# Editing a minibinder against a proline-rich viral protein surface

A surface rich in proline is awkward to bind. Proline rings offer small nonpolar patches but no backbone NH for hydrogen bonding, so a binder must pack against them while finding polar partners nearby. The site here, a mix of loops and strands, belongs to a prolyl 4-hydroxylase alpha subunit Fe(2+) 2OG dioxygenase domain-containing protein from Eurybiavirus.

Target sequence: MPHKINIEEHFLEPPYNIVETIAEYGDQQDRNTNVQADVTHWHLQQDGKFNCIIDKINENYPNHTIEELWGCTYRQGDYTTTHHHYGYDRAFVWFVDTHSSSPPLIFPDTDHPWLPPLKVIQPEKGKIYVFEGRDWHYVPPVTDGHKRVTMSGNMKIKEDSAHIWNLIQKDSFENNNNLTK

Starting design, a helical minibinder of 73 residues: MFKLEELKGFNKEELAQAYIEVVKKIQKRAFREGTGESWKLLTEHVDVYAEFRETLDKDILREEIERNWDKIQ

Co-folded model of the target and the binder:
């Protein structure tokens, strides 16, 4: 079976000032990443200004921790190269300011690159799309003067402390009562 | 590329290949034009293509090729 892109969709109306709030952080990456646009630093989840999206994600994914959160502002010519977020269980994108001409998020068929994409997601203001960290994706260049503004993040499943404790007990039992904590 | 009237004689594999060509042409035009209309058309056809890959339903593919023929000329 070919790889299927599993997308979960949510909605959050962006605050009226979110684009300006993201812009206050400016471009901290200088296009040295896969995102060839203005990109903030990676840890906006520590900033109360973005509690709206942090709370929305935590409500829908209580078994996940938001490890990174950042904003992207694309202008004409900006794009994202094909990449994935391996090392994270899930990633998300929130479209905070878009236009009908804004380029889509594209999930290519990397196993069969001569075939059509596996999924194409056209931006829509307020939409949140959650996908697996292993899913390859990119954004074609913006073709006009309309900005494409997003917030994106990476998440990991919370480690089960009870599971880790059980592993420790098993090792200590096998080593004949040298259990330490 | 095939001619539209040839489509009626296509078996399942030929229909799958024909539809791949249609989606690739739509994709190429979307990248060239970069308009909201062109991106929307690509999005819709990738969704149809994904349904085909899961169901292998040749009747759906034939209908989509026929419906969109004029848009890819």
């Amino acid at each position: 079976m070919p790889h299927k892109i599993n997308i979960e969709e949510h909605f959050l109306e962006p605050p009226y000032n979110i684009v300006e709030t993201i812009a206050e952080y400016g471009d901290q990456q200088d296009r040295n990443t896969n995102v060839q646009a203005d990109v903030t630093h990676w840890h906006l989840q520590q900033d109360g200004k973005f509690n709206c999206i942090i709370d929305k994600i935590n409500e829908n994914y209580p078994n996940h921790t938001i490890e990174e959160l950042w904003g992207c502002t694309y202008r004409q010519g900006d794009y994202t190269t094909t990449h994935h977020h391996y090392g994270y269980d899930r990633a998300f994108v929130w479209f905070v300011d878009t236009h009908s001409s804004s380029p889509p998020l594209i999930f290519p068929d990397t196993d069969h690159p001569w075939l059509p994409p596996l999924k194409v997601i056209q931006p829509e203001k307020g939409k949140i799309y959650v996908f697996e960290g292993r899913d390859w994706h990119y954004v074609p260049p913006v073709t006009d003067g309309h900005k494409r503004v997003t917030m994106s993040g990476n998440m990991k499943i919370k480690e089960d402390s009870a599971h880790i404790w059980n592993l420790i007990q098993k090792d200590s039992f096998e080593n004949n009562n040298n259990l330490t904590k | 590329m095939f001619k539209l009237e040839e489509l009626k004689g296509f078996n399942k594999e030929e229909l799958a290949q024909a539809y791949i060509e249609v989606v690739k042409k739509i994709q190429k035009r979307a990248f060239r034009e970069g308009t909201g209309e062109s991106w929307k058309l690509l999005t819709e056809h990738v969704d149809v293509y994904a349904e085909f890959r899961e169901t292998l339903d040749k009747d759906i593919l034939r209908e989509e090729i026929e419906r969109n023929w004029d848009k890819i000329q």

Every structure and outcome below is computed, and none rests on a binding measurement. Each step applies one or two edits to the parent sequence, meaning the best design so far, and is compared with it.

## 1. D47W

D47W, in binder helix 3, is predicted to be severely damaging. Asp47 forms a salt bridge with target Lys119, and with tryptophan in its place no reliable complex is modelled. Lost charge pairing, added bulk or both could be responsible. The edit is discarded.

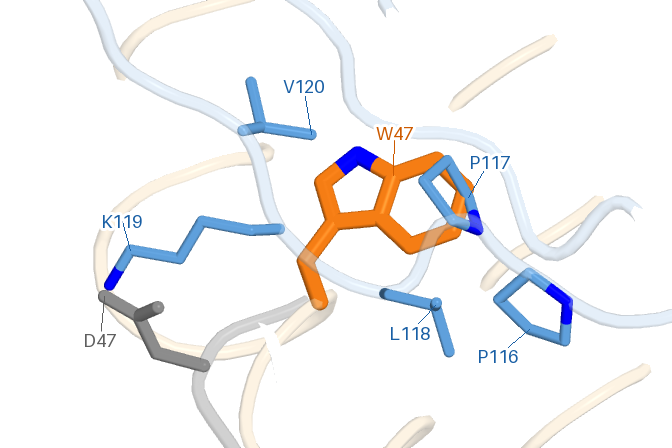
D47W laid onto the parent's pose near target residues Pro116 to Val120, with the old side chain gray, the new one orange and the target blue. These views use one predicted model apiece and draw its polar contacts as dashes; a bond that most other predictions lack is treated as absent in the text.

## 2. V46L and D47Y

V46L with D47Y makes the design far less likely to bind, by the model. In the parent sequence, Val46 of helix 3 rests against target Pro117, Lys119 and Val120. The variant cannot be placed with confidence. Tyrosine removes the charge at 47 and leucine may crowd the surface, but their effects cannot be separated.

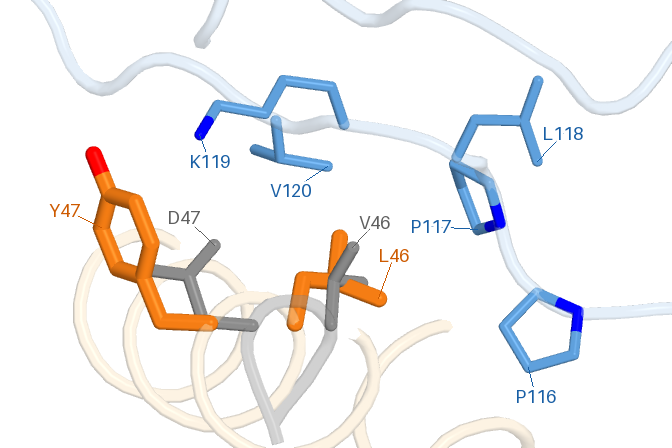
V46L and D47Y beside target residues Pro116 to Val120.

## 3. V23N and Q27Y

The helix 2 edits V23N and Q27Y are predicted to be damaging. Both positions keep their target partners, Pro116 and Pro117 respectively. Binder Ile20 loses contact with target Pro116, while binder Trp39 gains a hydrogen bond to the backbone of target Ser101. Polar asparagine may cover a proline ring less well than valine, although tyrosine could share the blame.

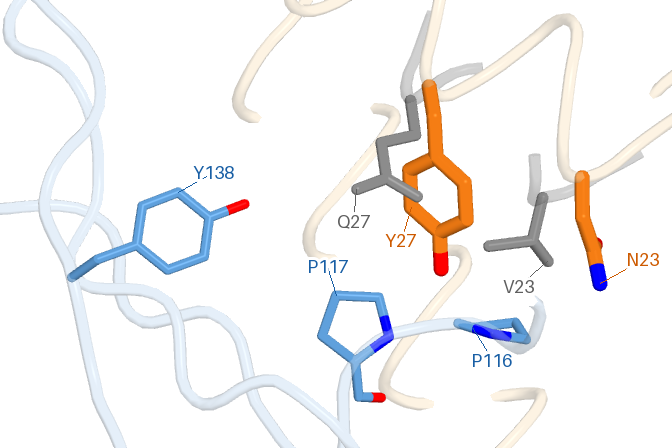
V23N and Q27Y with target Pro116, Pro117 and Tyr138.

## 4. Q27R and G34F

Combining Q27R and G34F is predicted to be highly damaging. Originally Gln27 lies against target Pro117, and the backbone of Gly34, in a binder loop, hydrogen bonds to target Thr143. The variant has no dependable binding mode. The loop may need glycine's conformational freedom, though arginine's part is unresolved.

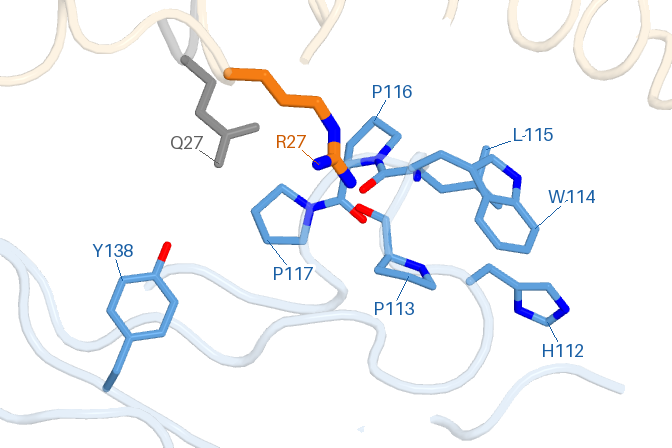
Q27R laid onto the parent's pose, with target residues His112 to Pro117 and Tyr138.

## 5. G36E and A50I

G36E and A50I, both in helix 3, are predicted to be tolerated, with no clear change. Gly36's backbone hydrogen bond to target Gln122 gives way to packing and hydrogen bonding between Glu36 and target Ser100. Ile50 rests on target Leu118, which alanine only grazes, and binder Thr43 gains contact with target Gln122. Gains and losses may cancel, and the parent sequence stays.

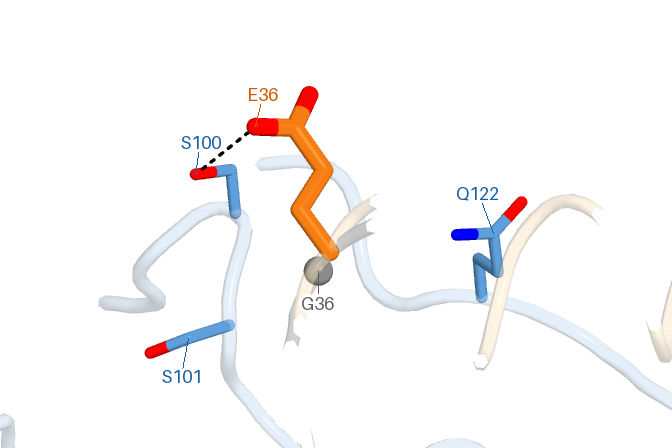
G36E near target Ser100, Ser101 and Gln122.

## 6. K40E and E54D

With K40E and E54D in helix 3, the design is about as likely to bind, by the model. Position 40 only brushes target Gln122 with either charge. The shorter Asp54 loses Glu54's salt bridge to target Lys4, which suggests that this pairing contributes little. Neither edit is kept.

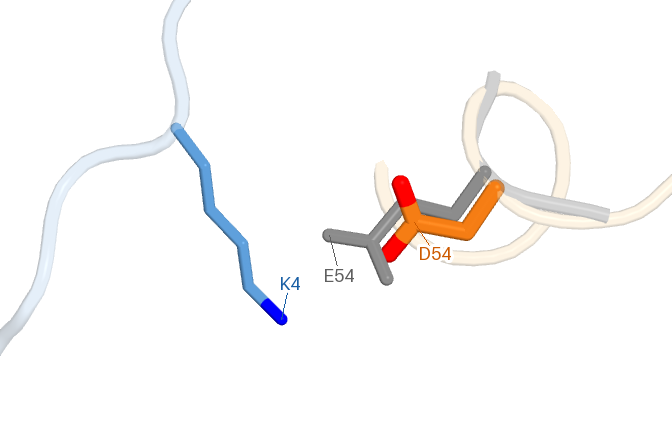
E54D and target Lys4.

## 7. K8E and A50H

K8E with A50H is predicted to be advantageous. Position 8, in helix 1, has no stable target contact before or after. In helix 3, Ala50 scarcely reaches target Leu118, whereas His50 packs against it and hydrogen bonds to the target backbone at Pro117 and Leu118. A ring that supplies both surface and polar groups is the likelier source of the gain, though it is not tested alone. Both edits enter the parent sequence.

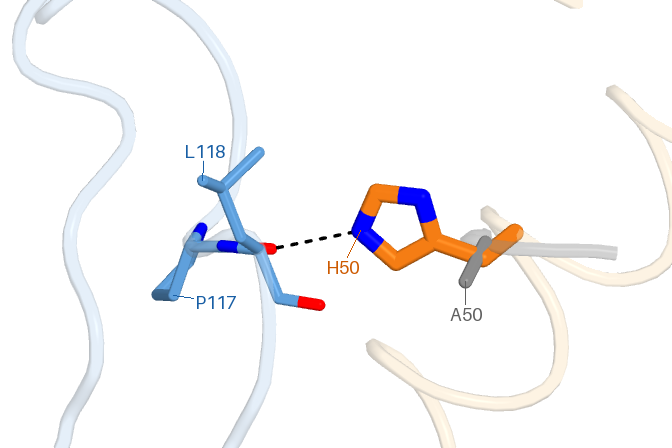
A50H beside target Pro117 and Leu118.

## 8. Q27W and V46Y

Q27W and V46Y leave the design much less likely to bind, by the model. Gln27 and Val46 both meet target Pro117, from different helices, and Val46 also touches target Lys119 and Val120. No convincing complex emerges with the two aromatic rings, perhaps because they overfill the space around that proline.

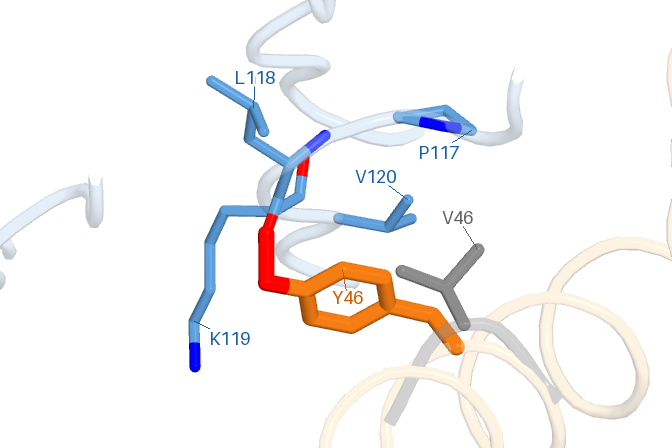
V46Y with target residues Pro117 to Val120.

## 9. Q27D

On its own, Q27D is predicted to be damaging. Gln27 lies against target Pro117, but Asp27 holds no lasting target contact. Aspartate is probably too short, and its negative charge a poor match for a nonpolar ring. Binder Glu54 regains its salt bridge to target Lys4, absent in the current parent sequence, without making up the loss.

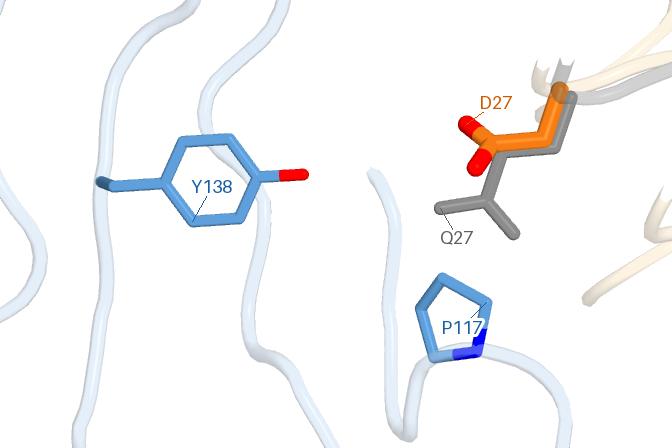
Q27D with target Pro117 and Tyr138.

## 10. G36L and K40D

G36L plus K40D makes binding less likely, by the model. In this parent sequence Gly36 only skims target Ser100, Ser101 and Gln122; Leu36 settles against Ser100. Position 40 hydrogen bonds to target Gln122 both before and after, and binder Trp39 gains contact there. However, binder Gly34 loses its backbone hydrogen bond to target Thr143, so disturbance of the adjoining binder loop may explain the cost.

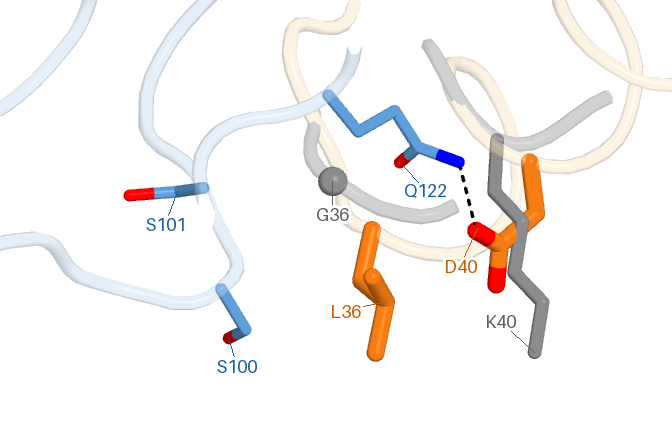
G36L and K40D near target Ser100, Ser101 and Gln122.

## 11. F31Y and V46L

F31Y together with V46L is predicted to be severely damaging. Phe31, in helix 2, contacts target Ile106, Tyr138 and Pro140, while Val46 meets target Pro117, Lys119 and Val120. The variant's placement is too uncertain to assign contacts. Leu46 also appears in step 2, which casts suspicion on it without clearing tyrosine's added hydroxyl.

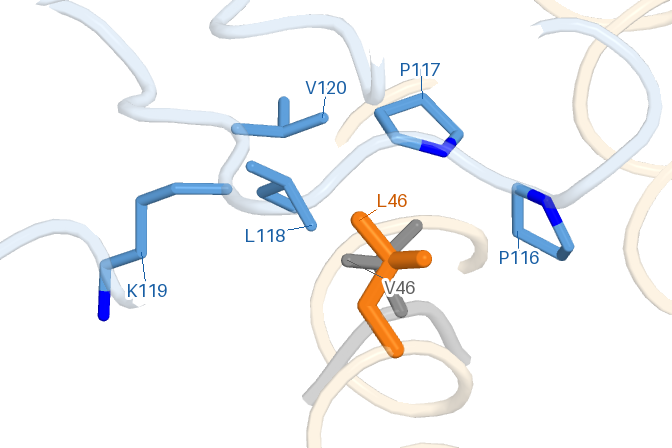
V46L beside target residues Pro116 to Val120.

## 12. F31W and V46A

By the model, F31W with V46A is far less likely to bind. Trp31 keeps target Tyr138 and Pro140 but trades Ile106 for Pro141. Ala46 makes only glancing contact with target Pro117 and Val120, and binder Lys24 gains contact with target Trp114. A gap left by alanine is a plausible cause, as is the larger ring at 31.

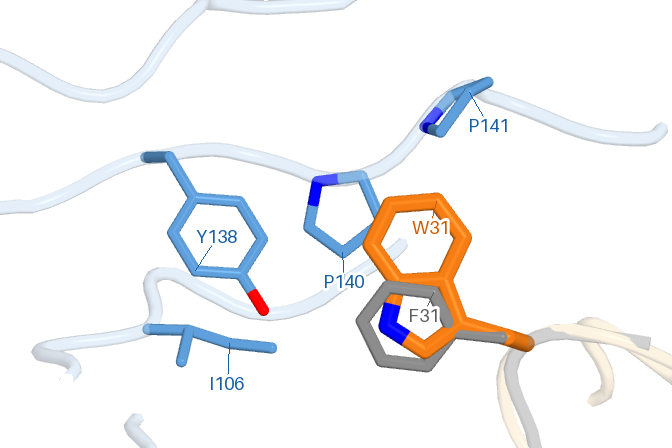
F31W with target Ile106, Tyr138, Pro140 and Pro141.

## 13. L61V

L61V, in helix 4, is predicted to be advantageous and joins the parent sequence. Neither side chain makes a persistent target contact. Elsewhere, binder Lys24 gains packing with target Trp114, binder Thr43 gains a hydrogen bond to target Gln122, and binder Val46 loses contact with target Lys119. The helices may settle differently, but the contacts give no direct explanation.

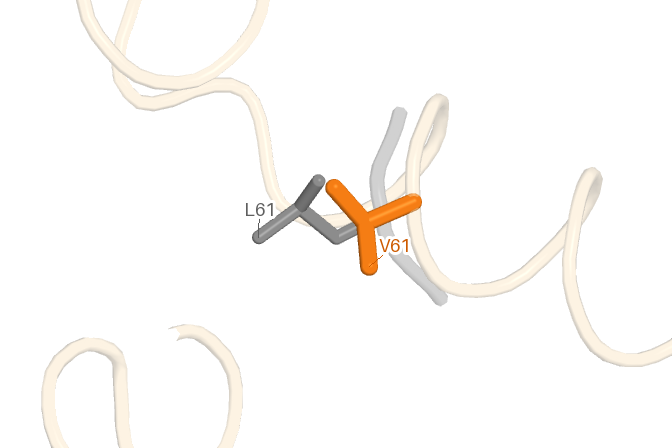
L61V, with no target residue close enough to draw.

## 14. Y19M and F31T

Y19M and F31T, both in helix 2, make the design more likely to bind, by the model, and both are carried forward. Position 19 has no regular target partner in either form, and Thr31 gives up Phe31's packing with target Ile106, Tyr138 and Pro140. Binder Gln27 now hydrogen bonds to target Tyr138, and binder Glu54 again pairs with target Lys4, while binder Lys24 loses a hydrogen bond to the backbone of target Trp114. A smaller residue at 31 may let Gln27 reach its new partner, but neither edit is isolated.

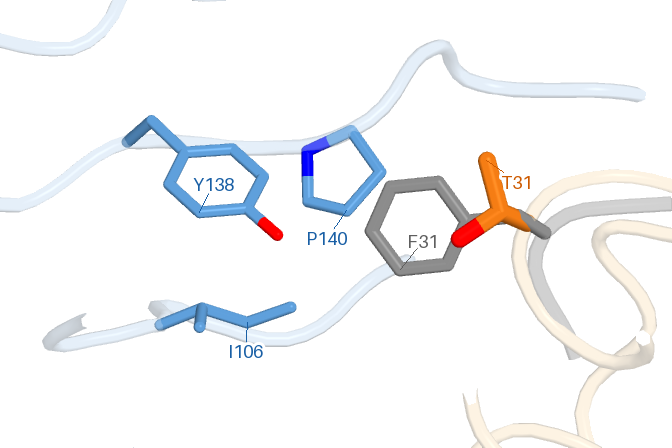
F31T with target Ile106, Tyr138 and Pro140.

## 15. R53M

R53M, in helix 3, is predicted to be tolerated, with essentially no change. Arg53 leans on target Pro2, whereas Met53 finds no consistent partner. That contact therefore seems dispensable, but without a gain the parent sequence keeps arginine.

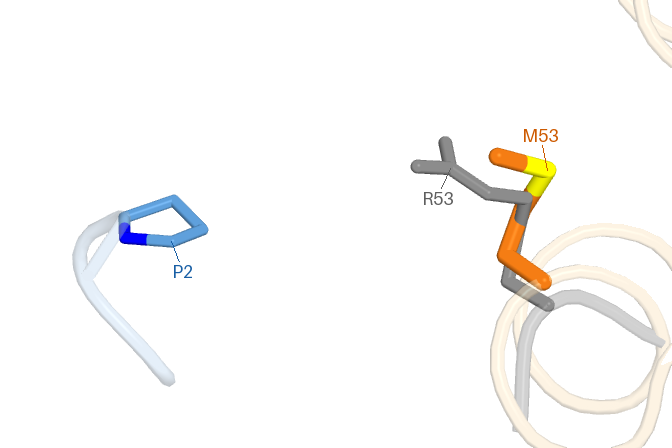
R53M and target Pro2.

## 16. Q27K

Q27K leaves binding about as likely as before, by the model. Lys27 only brushes target Pro117 and Tyr138, giving up glutamine's packing and hydrogen bond. That bond thus appears inessential, which weakens it as an explanation for step 14. Lysine's length or charge may suit the position better than aspartate's, though the two are tested in different parent sequences. Gln27 stays.

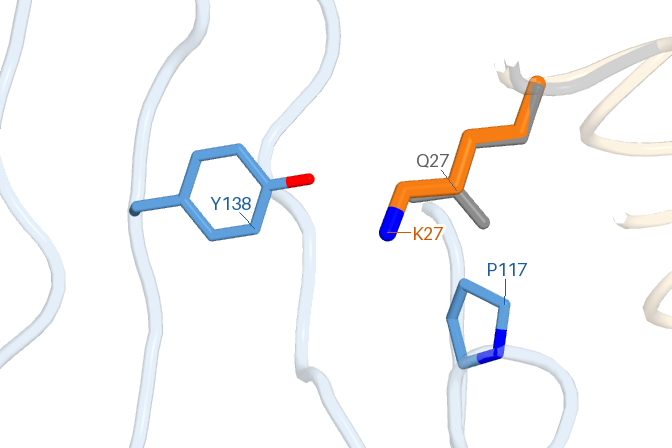
Q27K near target Pro117 and Tyr138.

## 17. W39T and H50L

The helix 3 pair W39T and H50L is predicted to be highly damaging. Trp39 spans target Pro103, Pro104, Ile106 and Pro140, and His50 bonds to the target backbone at Pro117 and Leu118. No trustworthy complex is found for the variant. Threonine cannot cover the same area and leucine's side chain cannot hydrogen bond, so either loss could be decisive.

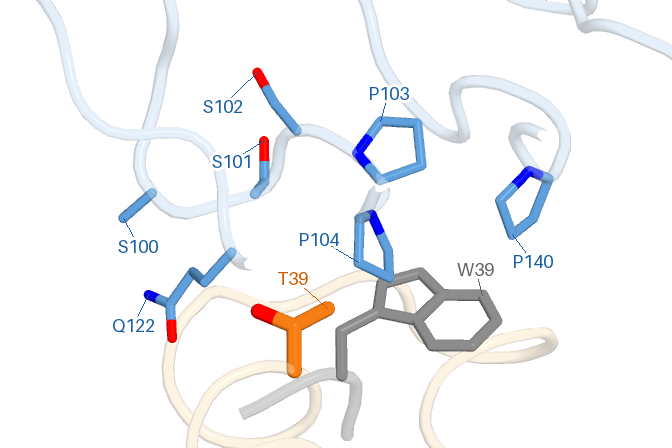
W39T with target residues Ser100 to Pro104, Gln122 and Pro140.

## 18. Q27H and V46I

Q27H with V46I is less likely to bind, by the model. His27 reproduces glutamine's contacts with target Pro117 and Tyr138, and Ile46 adds target Pro116 to valine's partners, Pro117 and Val120. Yet binder Ile20 loses target Leu115, and binder Trp39 loses target Pro103. Extra bulk in the middle of the interface may loosen its ends. Neither edit is kept.

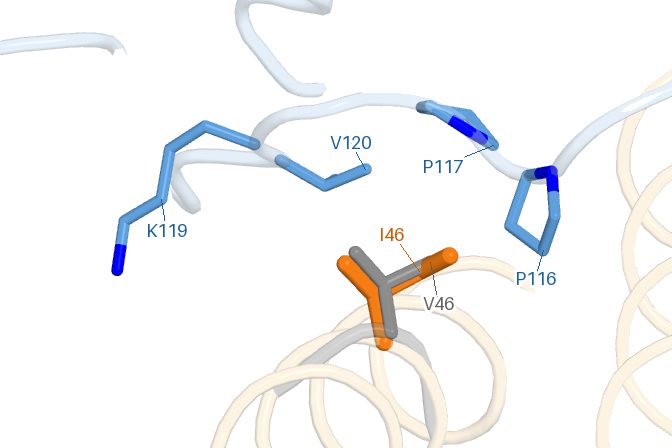
V46I beside target Pro116, Pro117, Lys119 and Val120.

## The resulting design

The best design comes from step 14 and carries K8E, Y19M, F31T, A50H and L61V. By the model, it is far more likely to bind than the starting design, and its interface is predicted with confidence.

Final sequence: MFKLEELEGFNKEELAQAMIEVVKKIQKRATREGTGESWKLLTEHVDVYHEFRETLDKDIVREEIERNWDKIQ

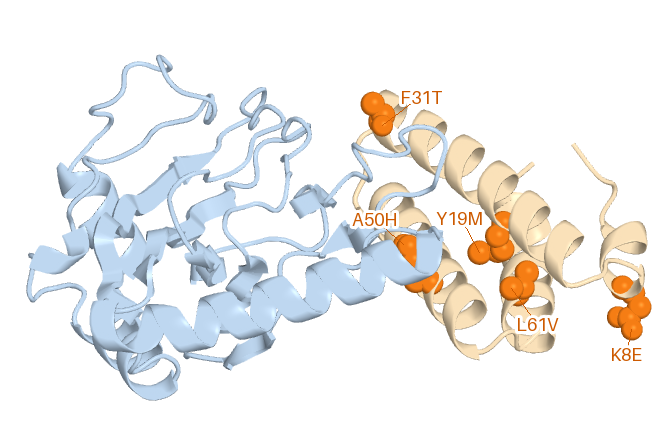
The whole final complex, with the target pale blue, the binder pale orange and side chains that differ from the start as orange spheres.

## What this target wants from a binder

The predictions favor closely fitted nonpolar cover over the target's prolines. Binder Ile20, Val23 and Tyr49 meet target Pro116, the broad ring of binder Trp39 covers target Pro103, Pro104 and Pro140, and binder Leu42, Thr43 and Val46 gather around target Val120. Valine appears to be the preferred size at 46: every larger or smaller replacement fares worse, although always alongside another edit.

Among polar contacts, they favor aspartate at binder position 47 facing target Lys119, and histidine at 50 bonding to the target backbone. Binder Gly34 and Thr43 add hydrogen bonds to target Thr143 and Gln122. Binder position 27 accepts glutamine or lysine, position 31 need not be aromatic, and the contacts at 53 and 54 seem to matter little.

The predictions argue against an aromatic residue at binder position 47 and aspartate at 27. On the weaker evidence of paired edits, they also discourage resizing Val46, putting bulky nonpolar groups in place of Gly34 or Gly36, and giving up Trp39 and His50 together.